Mutating a minibinder against the amidase AmpD

The target is 1,6-anhydro-N-acetylmuramyl-L-alanine amidase AmpD.

Target sequence: MTINQHWLTHATRVISPNYDERPDPLDISLIVIHCISLPQSQFGTPYIDQLFCNTLNPDDDPYFKKIYQLTVSAHLLIKRDGNCIQYVPFDKRAWHAGKSTYQGRERCNDFSVGIELEGTETIAYTDAQYDQLKKVIDSLLTHYPKLSKQHITGHSDIAPDRKTDPGSSFDWHRIK

Starting binder sequence: YSREELHDKFARWLKANANGVNNQDPAEAAALVKRFVKEYGAEFGGVTEQQVSDLLDEMLDYV

Predicted complex (target, then binder):
């Protein structure tokens, strides 16, 4: 698995419109792990792609009325079977972290790669997801010199008052 | 007005009016909030920029 022009070569490419320029495109120095399922606790649906591409229909589930209006994205999604979807090239700013702080530095979107794991905070992530995530992390660390294993964190760690993902079901030992 | 009515109005307004806006960038978010309050503040009995900003933050927490 390699990176070509800031895209993973073996990821399915689904281009999100929800990105802009990083203030410093050479400063890619943090990996943030998220989890997502839409509707909540349902897997294999098209709705994550629809959310990140601004096509989510608020009539498809009551929960979507809370979020369909948002312009949000991540760089990558790793589905339950380990299939990887990339929405935003790594040198661009995805809109995933919200109000956030990492080691005293605000605005984590500016300098991070956002990786979504299809899942919940209480159901174990799959071996296929951990195997793919390790390969993705190794590729990122090879390609971006400011990334390191010491700077991989959860959304809950950079936004502790507001976010709980990837949750207690995420086994950090599997990727460190 | 109820919180639900404000939420629904602001959500529909964002979908129609936030084309290409990074609502996680502080300056872009603040401009968006100011615009909504200018257009609809009186309709909601003087809703404040802070109330709408807090609502945007709440919406973002769902994802």
């Amino acid at each position: 698995m390699t990176i070509n022009q800031h895209w993973l070569t073996h990821a399915t490419r689904v281009i999100s419109p929800n990105y802009d320029e990083r203030p410093d495109p050479l400063d890619i120095s943090l990996i943030v792990i998220h989890c997502i399922s839409l509707p909540q606790s349902q897997f294999g649906t098209p709705y994550i792609d629809q959310l990140f591409c601004n096509t989510l229909n608020p009539d498809d589930d009551p929960y979507f009325k809370k979020i369909y209006q948002l312009t949000v994205s991540a760089h990558l999604l790793i589905k339950r079977d380990g299939n990887c979807i990339q929405y935003v090239p790594f040198d661009k700013r995805a809109w995933h972290a919200g109000k956030s702080t990492y080691q005293g530095r605000e605005r984590c979107n500016d300098f991070s790669v956002g990786i979504e794991l299809e899942g919940t905070e209480t159901i174990a992530y799959t071996d296929a997801q951990y195997d793919q995530l390790k390969k993705v992390i190794d590729s990122l660390l090879t390609h971006y010199p400011k990334l390191s294993k010491q700077h991989i964190t959860g959304h809950s760690d950079i936004a502790p008052d507001r976010k709980t993902d990837p949750g207690s079901s995420f086994d950090w030992h599997r990727i460190k | 007005y109820s919180r639900e009515e404000l939420h629904d109005k602001f959500a529909r307004w964002l979908k129609a009016n936030a084309n290409g806006v990074n609502n996680q960038d502080p300056a872009e978010a603040a401009a968006l909030v100011k615009r909504f309050v200018k257009e609809y503040g009186a309709e909601f009995g003087g809703v404040t920029e802070q109330q709408v900003s807090d609502l945007l933050d709440e919406m973002l927490d769902y994802v």

All structures and binding outcomes here are computed predictions rather than measurements.

1. Problem: The starting binder is the first parent, meaning the best design so far. Its Asp25 grazes target Arg93, and its Asp57 forms a salt bridge with target Lys99. What do p.Asp25Tyr and p.Asp57Trp do? Solution: The variant ranks far worse and is dropped. It has no reliable modelled pose. Trading two acids for bulky aromatics may suit these basic neighbours poorly.

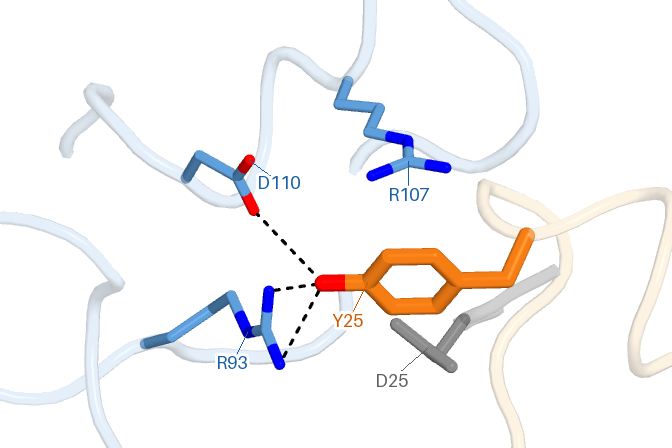
Mutation p.Asp25Tyr near target Arg93, Arg107 and Asp110, with the old side chain gray, the new one orange and target residues blue. These views use one predicted model apiece and draw its polar contacts as dashes; some don't hold up in repeat predictions, and the text doesn't count them.

2. Problem: In the binder's third helix, Met59 rests on target Gln69 and Leu70, and Tyr62 on target Tyr63, Lys66 and Ile67. How do p.Met59Ile and p.Tyr62Leu fare? Solution: Predicted affinity falls, so the parent stays. Ile59 loses target Gln69, Leu62 stops packing against target Tyr63, and binder Val63 leaves target Val72. The shorter side chains probably cover less surface.

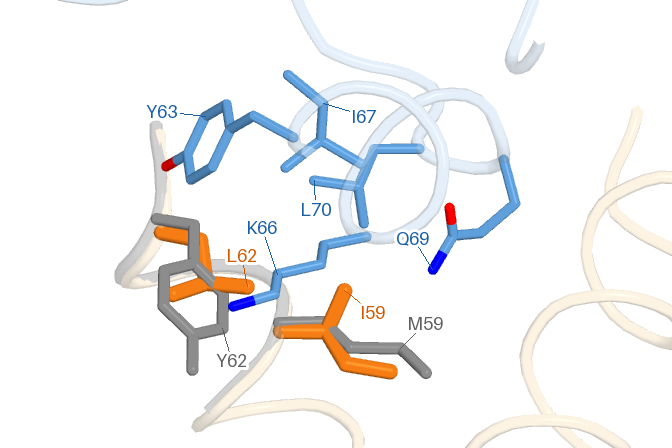
Mutations p.Tyr62Leu and p.Met59Ile beside target Tyr63, Lys66, Ile67, Gln69 and Leu70.

3. Problem: Binder Pro26, in the second helix, lies against target Arg107, while the backbone of binder Asp61 hydrogen-bonds to target Lys163. What follows from p.Pro26Ala and p.Asp61Glu? Solution: The pair is predicted to destabilize the complex greatly and is discarded. Glu61 keeps the backbone bond, but Ala26 has no lasting contact, and binder Asn22 and Gln24 lose hydrogen bonds. Proline's rigid ring may help position the preceding loop.

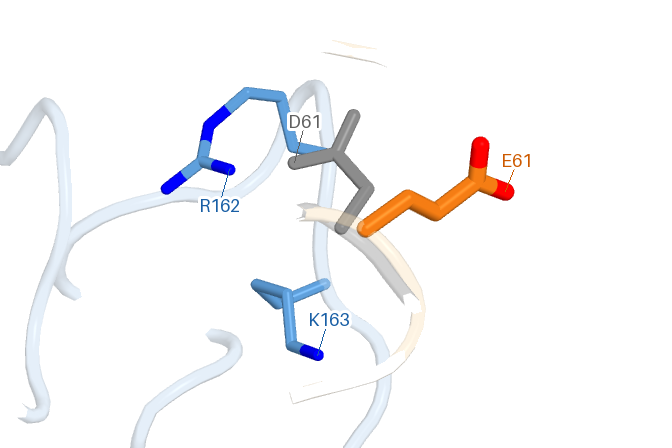
Mutation p.Asp61Glu near target Arg162 and Lys163.

4. Problem: Binder loop residue Asn23 hydrogen-bonds to target Thr71, and binder Asp61 meets target Lys163 through its backbone. What about p.Asn23Gln with p.Asp61Lys? Solution: Predicted affinity rises, and this variant becomes the parent. Gln23 bonds to the backbone of target Gln69 and Thr71 and packs against target Leu70 and Thr71. Lys61 lies along target Arg162. Glutamine's extra methylene plausibly brings its amide within reach of the backbone, though either mutation could be responsible.

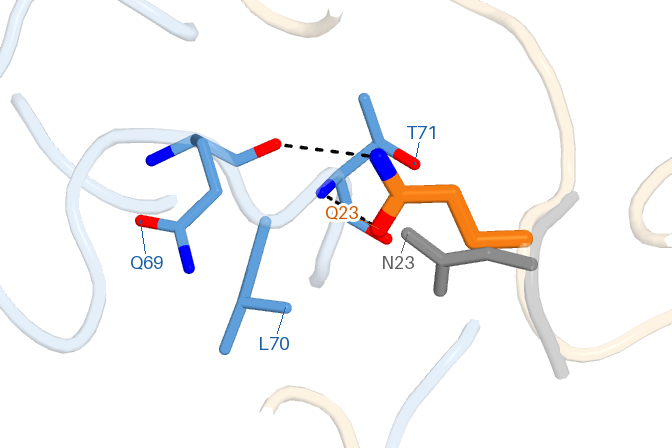
Mutation p.Asn23Gln beside target Gln69, Leu70 and Thr71.

5. Problem: Binder Asn22 hydrogen-bonds to target Asp20 and rests on target Trp95, while binder Asp25 skims target Arg93. How does the complex respond to p.Asn22Asp and p.Asp25Glu? Solution: It ranks worse, and the parent is retained. Both new acids form salt bridges with target Arg93, and Glu25 also pairs with target Arg107. However, aspartate lacks the amide donor for target Asp20, and binder Gln24 slips off target Trp95. These losses may outweigh the exposed charge pairs.

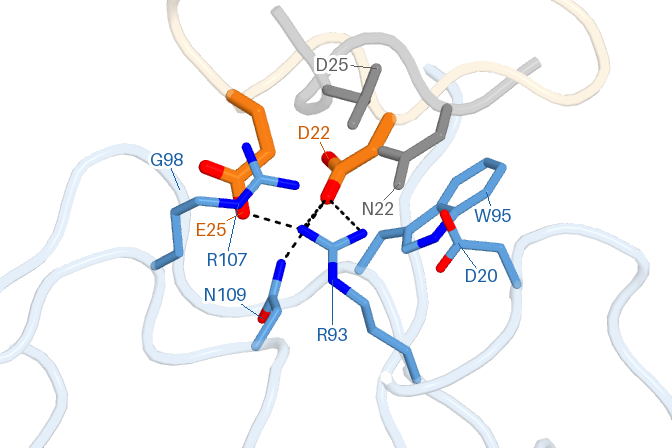
Mutations p.Asn22Asp and p.Asp25Glu among target Asp20, Arg93, Trp95, Arg107 and Asn109.

6. Problem: Binder Glu28 sits near the like-charged target Asp20, and binder Tyr62 covers target Tyr63, Lys66 and Ile67. What is the effect of p.Glu28Tyr and p.Tyr62Lys? Solution: Predicted affinity is about level, so the parent stands. Tyr28 removes the charge opposition but finds no steady partner. Lys62 still packs against target Lys66 and Ile67, and its backbone bonds to target Tyr63. Lysine's hydrocarbon stem may substitute for part of the ring.

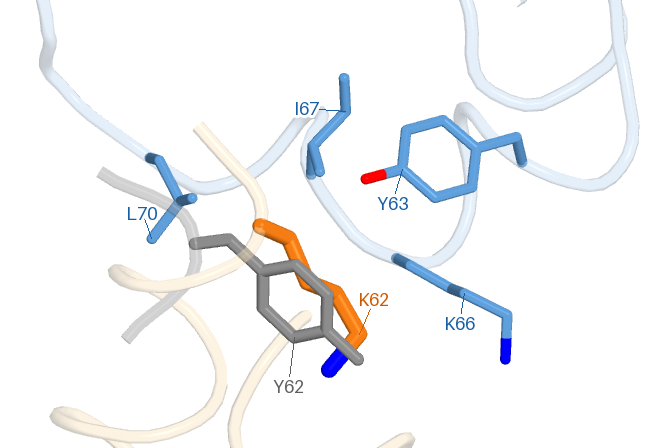
Mutation p.Tyr62Lys near target Tyr63, Lys66, Ile67 and Leu70.

7. Problem: Trp13, in the binder's first helix, has no persistent target contact, and binder loop residue Ala18 only brushes target Thr71. What do p.Trp13Phe and p.Ala18Glu bring? Solution: They are predicted to stabilize the complex, and both pass into the new parent. Glu18 packs against target Asn54, and binder Gln23 adds a hydrogen bond to target Thr71. Phe13 stays off the target, so any contribution from it is presumably indirect.

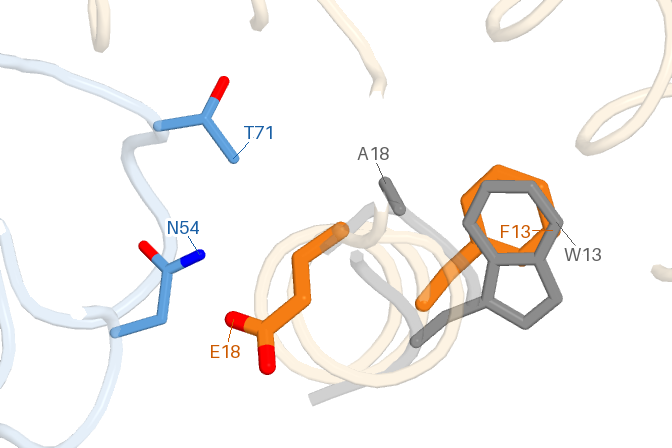
Mutations p.Ala18Glu and p.Trp13Phe, with target Asn54 and Thr71.

8. Problem: Binder Glu18 touches target Asn54, and binder Gln23 engages target Gln69, Leu70 and Thr71. Where do p.Glu18Ser and p.Gln23Ile lead? Solution: The design ranks worse and is set aside. Ser18 makes only glancing contacts, and Ile23 retains just the packing against target Leu70. A hydrocarbon side chain cannot replace the amide's hydrogen bonds, which is a likely cost.

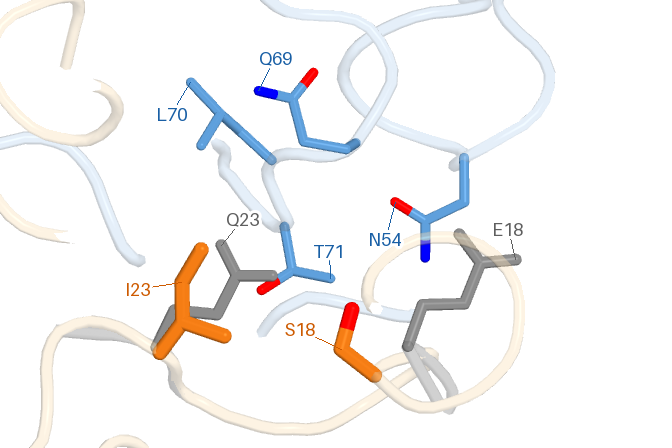
Mutations p.Gln23Ile and p.Glu18Ser near target Asn54, Gln69, Leu70 and Thr71.

9. Problem: Binder Gly20 grazes target Trp95, and the backbone of binder Val21 bonds to target Thr71. What happens with p.Gly20Asp and p.Val21Met? Solution: Predicted affinity falls, leaving the parent in place. Met21 keeps the backbone bond, the new aspartate holds no contact, and binder Gln23 loses a bond to target Thr71. The contacts explain little, but the loop may need glycine's flexibility.

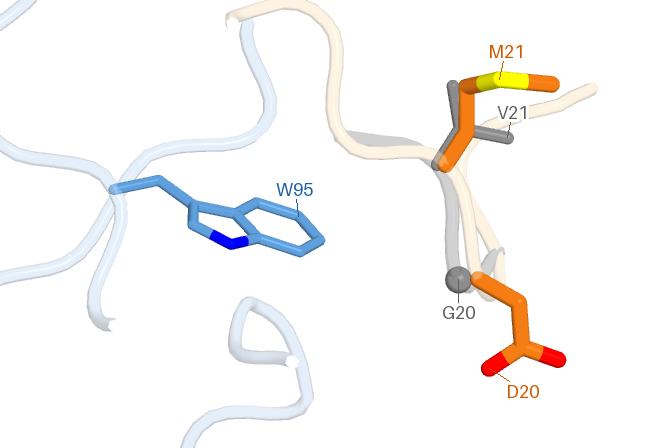
Mutations p.Val21Met and p.Gly20Asp near target Trp95.

10. Problem: Binder Gln23 bonds to target Gln69 and Thr71, and binder Met59 leans on target Gln69. How do p.Gln23Met and p.Met59Asn compare with the parent? Solution: They rank far worse and are dropped. Asn59 bonds to the backbone of target Lys66, and Met23 packs against target Leu70 and Thr71, but methionine lacks the amide. Binder Asn22, Gln24 and Pro26 also lose contacts, suggesting that the loop shifts.

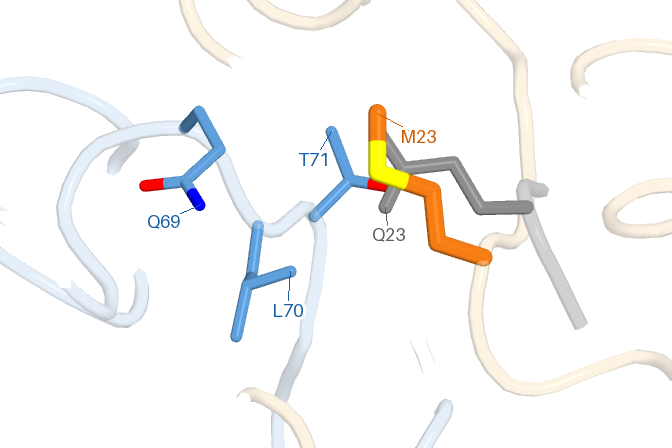
Mutation p.Gln23Met beside target Gln69, Leu70 and Thr71.

11. Problem: Binder Gly20 and Asn22 both lie by target Trp95, with Asn22 also bonding to target Asp20. What comes of p.Gly20Leu and p.Asn22Phe? Solution: Predicted affinity falls steeply, and the parent stays. No dependable pose emerges. The added bulk may crowd the loop, and phenylalanine offers target Asp20 no hydrogen bond.

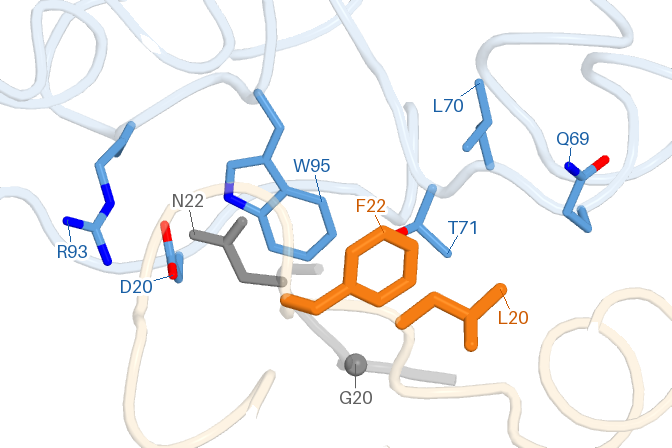
Mutations p.Asn22Phe and p.Gly20Leu overlaid on the parent's pose, near target Asp20, Thr71, Arg93 and Trp95.

12. Problem: Binder Val21 meets target Thr71 through its backbone, and binder Pro26 rests on target Arg107. What do p.Val21Ile and p.Pro26Lys change? Solution: The variant ranks far worse and is discarded. Its placement on the target is uncertain. Lysine removes the ring and puts a positive charge near an arginine, a plausible penalty, though isoleucine may contribute too.

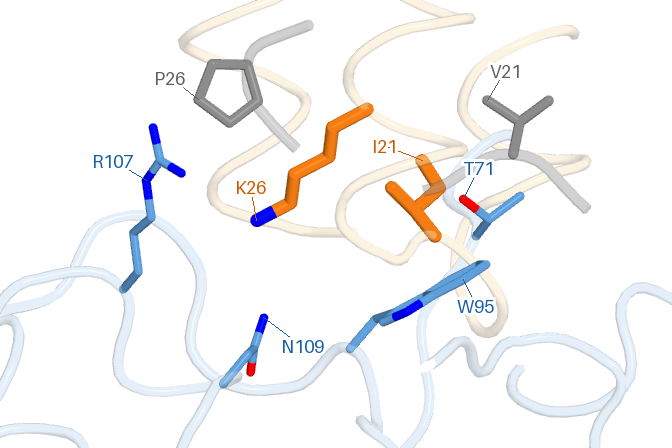
Mutations p.Val21Ile and p.Pro26Lys on the parent's pose, with target Thr71, Trp95, Arg107 and Asn109.

13. Problem: Binder Lys15 bonds to the backbone of target Asn54 and packs against target Tyr68, while binder Asn22 bonds to target Asp20. How do p.Lys15Arg and p.Asn22Glu fare? Solution: They are predicted to destabilize the complex severely, so neither is kept. The pose is unresolved. Glutamate could repel target Asp20, and arginine's broader tip might fit poorly.

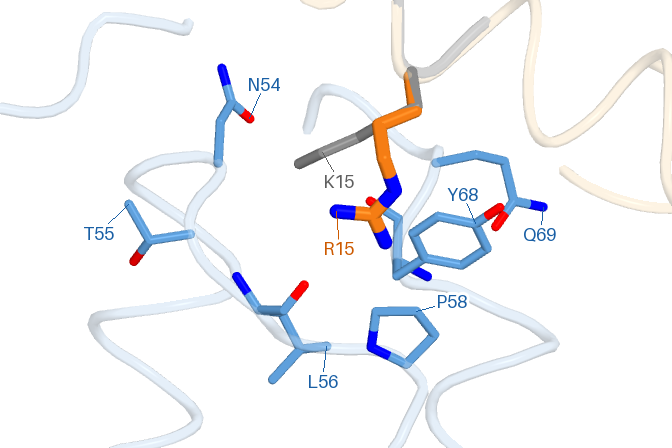
Mutation p.Lys15Arg placed on the parent's pose, near target Asn54, Thr55, Tyr68 and Gln69.

14. Problem: Binder Asn22 and Gln24 both pack against target Trp95. Gln24 also bonds to target Asn109 and the backbone of target Trp95 and Gly98. What about p.Asn22Lys with p.Gln24Leu? Solution: Predicted affinity falls sharply, and the parent remains. No trustworthy pose is found. Lysine could in principle pair with target Asp20, but leucine would leave the polar partners of Gln24 unsatisfied.

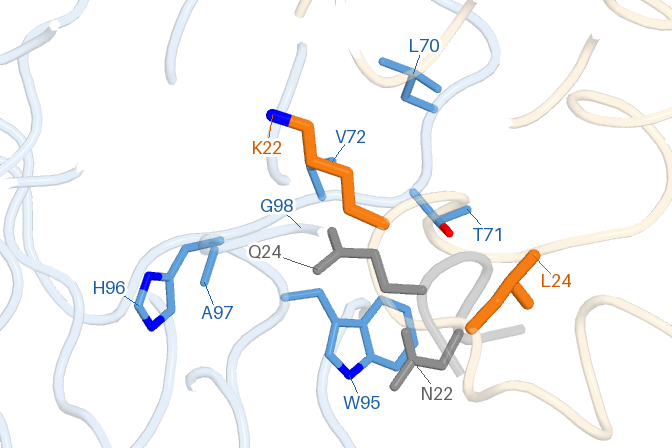
Mutations p.Asn22Lys and p.Gln24Leu on the parent's pose, near target Val72, Trp95, His96 and Gly98.

15. Problem: Binder Leu14 rests on target Gln69, and binder Gln24 lies against target Trp95 and Gly98. What follows from p.Leu14Glu and p.Gln24Phe? Solution: This design ranks far worse and is abandoned. It cannot be placed with confidence. Phenylalanine forfeits the amide's bonds, and a charge at position 14 may disturb nonpolar packing.

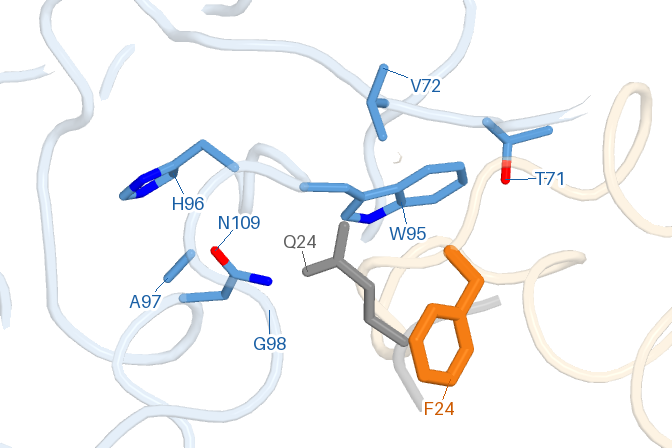
Mutation p.Gln24Phe overlaid on the parent's pose, among target Val72, Trp95, His96, Gly98 and Asn109.

16. Problem: Binder Pro26 touches target Arg107, and the binder's terminal Val63 packs against target Val72 and His96. What is the effect of p.Pro26Lys and p.Val63Leu? Solution: Predicted affinity falls far below that of the parent, which stays. The pose is unreliable. Lys26 is shared with trial 12 and is therefore suspect, although leucine could also be too large.

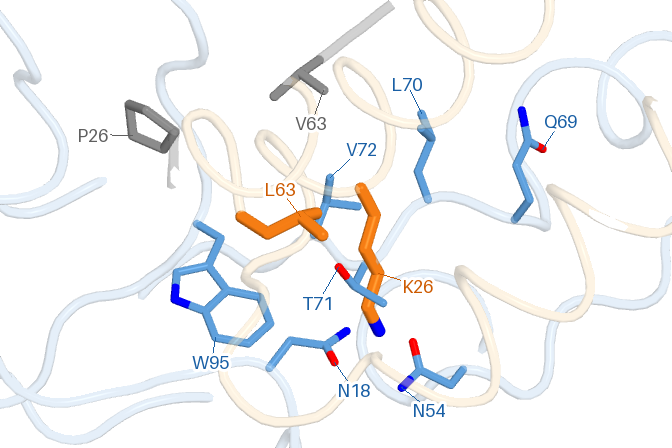
Mutations p.Val63Leu and p.Pro26Lys on the parent's pose, with target Leu70, Thr71, Val72 and Trp95.

17. Problem: Binder Glu18 contacts target Asn54, and binder Tyr62 contacts target Tyr63, Lys66 and Ile67. Where do p.Glu18Ser and p.Tyr62Leu lead? Solution: The variant ranks about the same and does not replace the parent. Ser18 skims target Thr71, while Leu62 packs against target Ile67 and bonds through its backbone to target Tyr63. Both positions seem tolerant, which points toward Ile59 in trial 2 and Ile23 in trial 8 as the costlier changes.

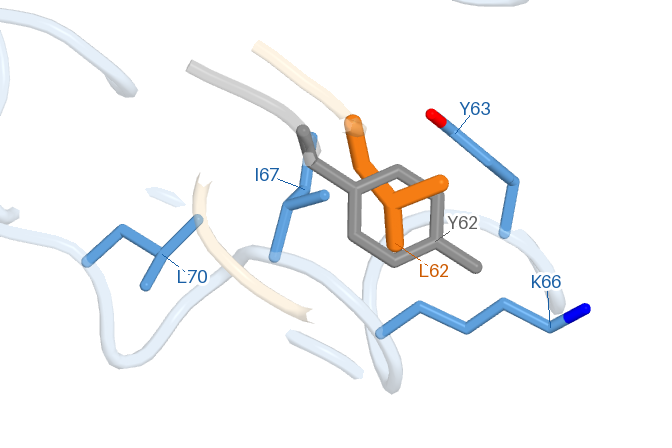
Mutation p.Tyr62Leu beside target Tyr63, Lys66, Ile67 and Leu70.

18. Problem: Binder Gln23 bonds to the backbone of target Gln69 and Thr71, and binder Lys61 lies along target Arg162. What happens when p.Gln23Asn and p.Lys61Asp restore the starting residues? Solution: The reversal is predicted to destabilize the complex greatly and is dropped. Asp61 forms a salt bridge with target Arg162, but Asn23 keeps only a bond to target Thr71. As in trial 4, amide reach seems important, though the two mutations remain unseparated.

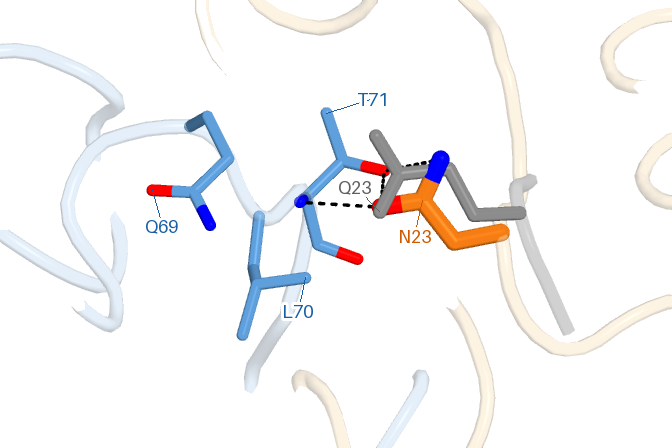
Mutation p.Gln23Asn near target Gln69, Leu70 and Thr71.

19. Problem: Binder Gln23 and Gln24 hydrogen-bond to the target loops around Thr71 and Trp95, respectively. How do p.Gln23Met and p.Gln24Tyr fare? Solution: They rank far worse, and the parent is kept. Met23 packs against target Leu70 and Thr71, and Tyr24 spreads over target Val72 and Trp95 through Gly98, but neither forms hydrogen bonds. Broader packing apparently cannot replace the amides.

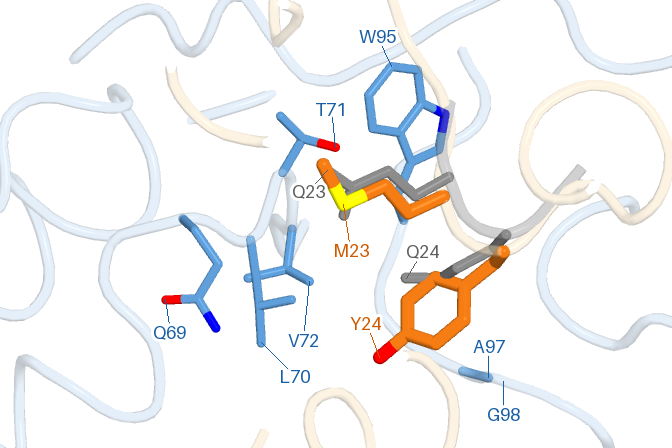
Mutations p.Gln24Tyr and p.Gln23Met among target Gln69, Leu70, Thr71, Val72, Trp95 and Gly98.

The best design comes from trial 7 and carries p.Trp13Phe, p.Ala18Glu, p.Asn23Gln and p.Asp61Lys. It ranks far better than the start, with a confidently predicted interface.

Final binder sequence: YSREELHDKFARFLKANENGVNQQDPAEAAALVKRFVKEYGAEFGGVTEQQVSDLLDEMLKYV

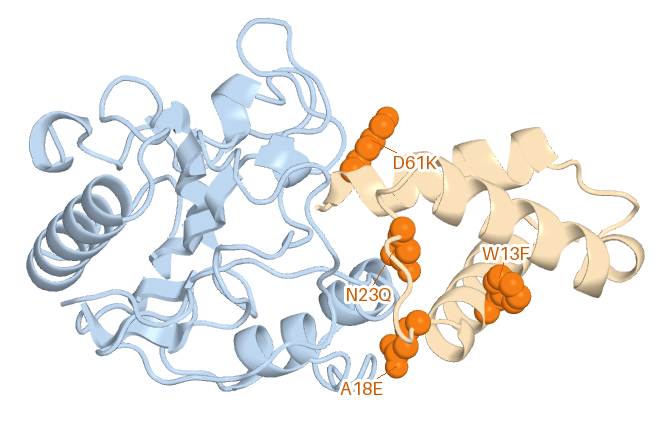
The whole final complex, with the target pale blue, the binder pale orange and side chains differing from the start as orange spheres.

Against AmpD, the predictions favor a binder loop bearing three neutral amides: Asn22 for target Asp20 and Trp95, Gln23 for the backbone of target Gln69 and Thr71, and Gln24 for target Trp95, Gly98 and Asn109. They also favor keeping binder Gly20 and Val21 before these amides, and Pro26 against target Arg107.

Around that loop, the preferred binder has Leu14 and Met59 on target Gln69, Lys15 by target Asn54 and Tyr68, Lys61 along target Arg162, and a compact Val63 against target Val72 and His96. Binder positions 18, 28 and 62 appear more forgiving. Since the mutations come in pairs, each individual preference is an inference. The predictions argue against replacing the loop amides with hydrophobic or charged side chains, putting lysine at position 26, or gaining salt bridges at the expense of the loop's hydrogen bonds.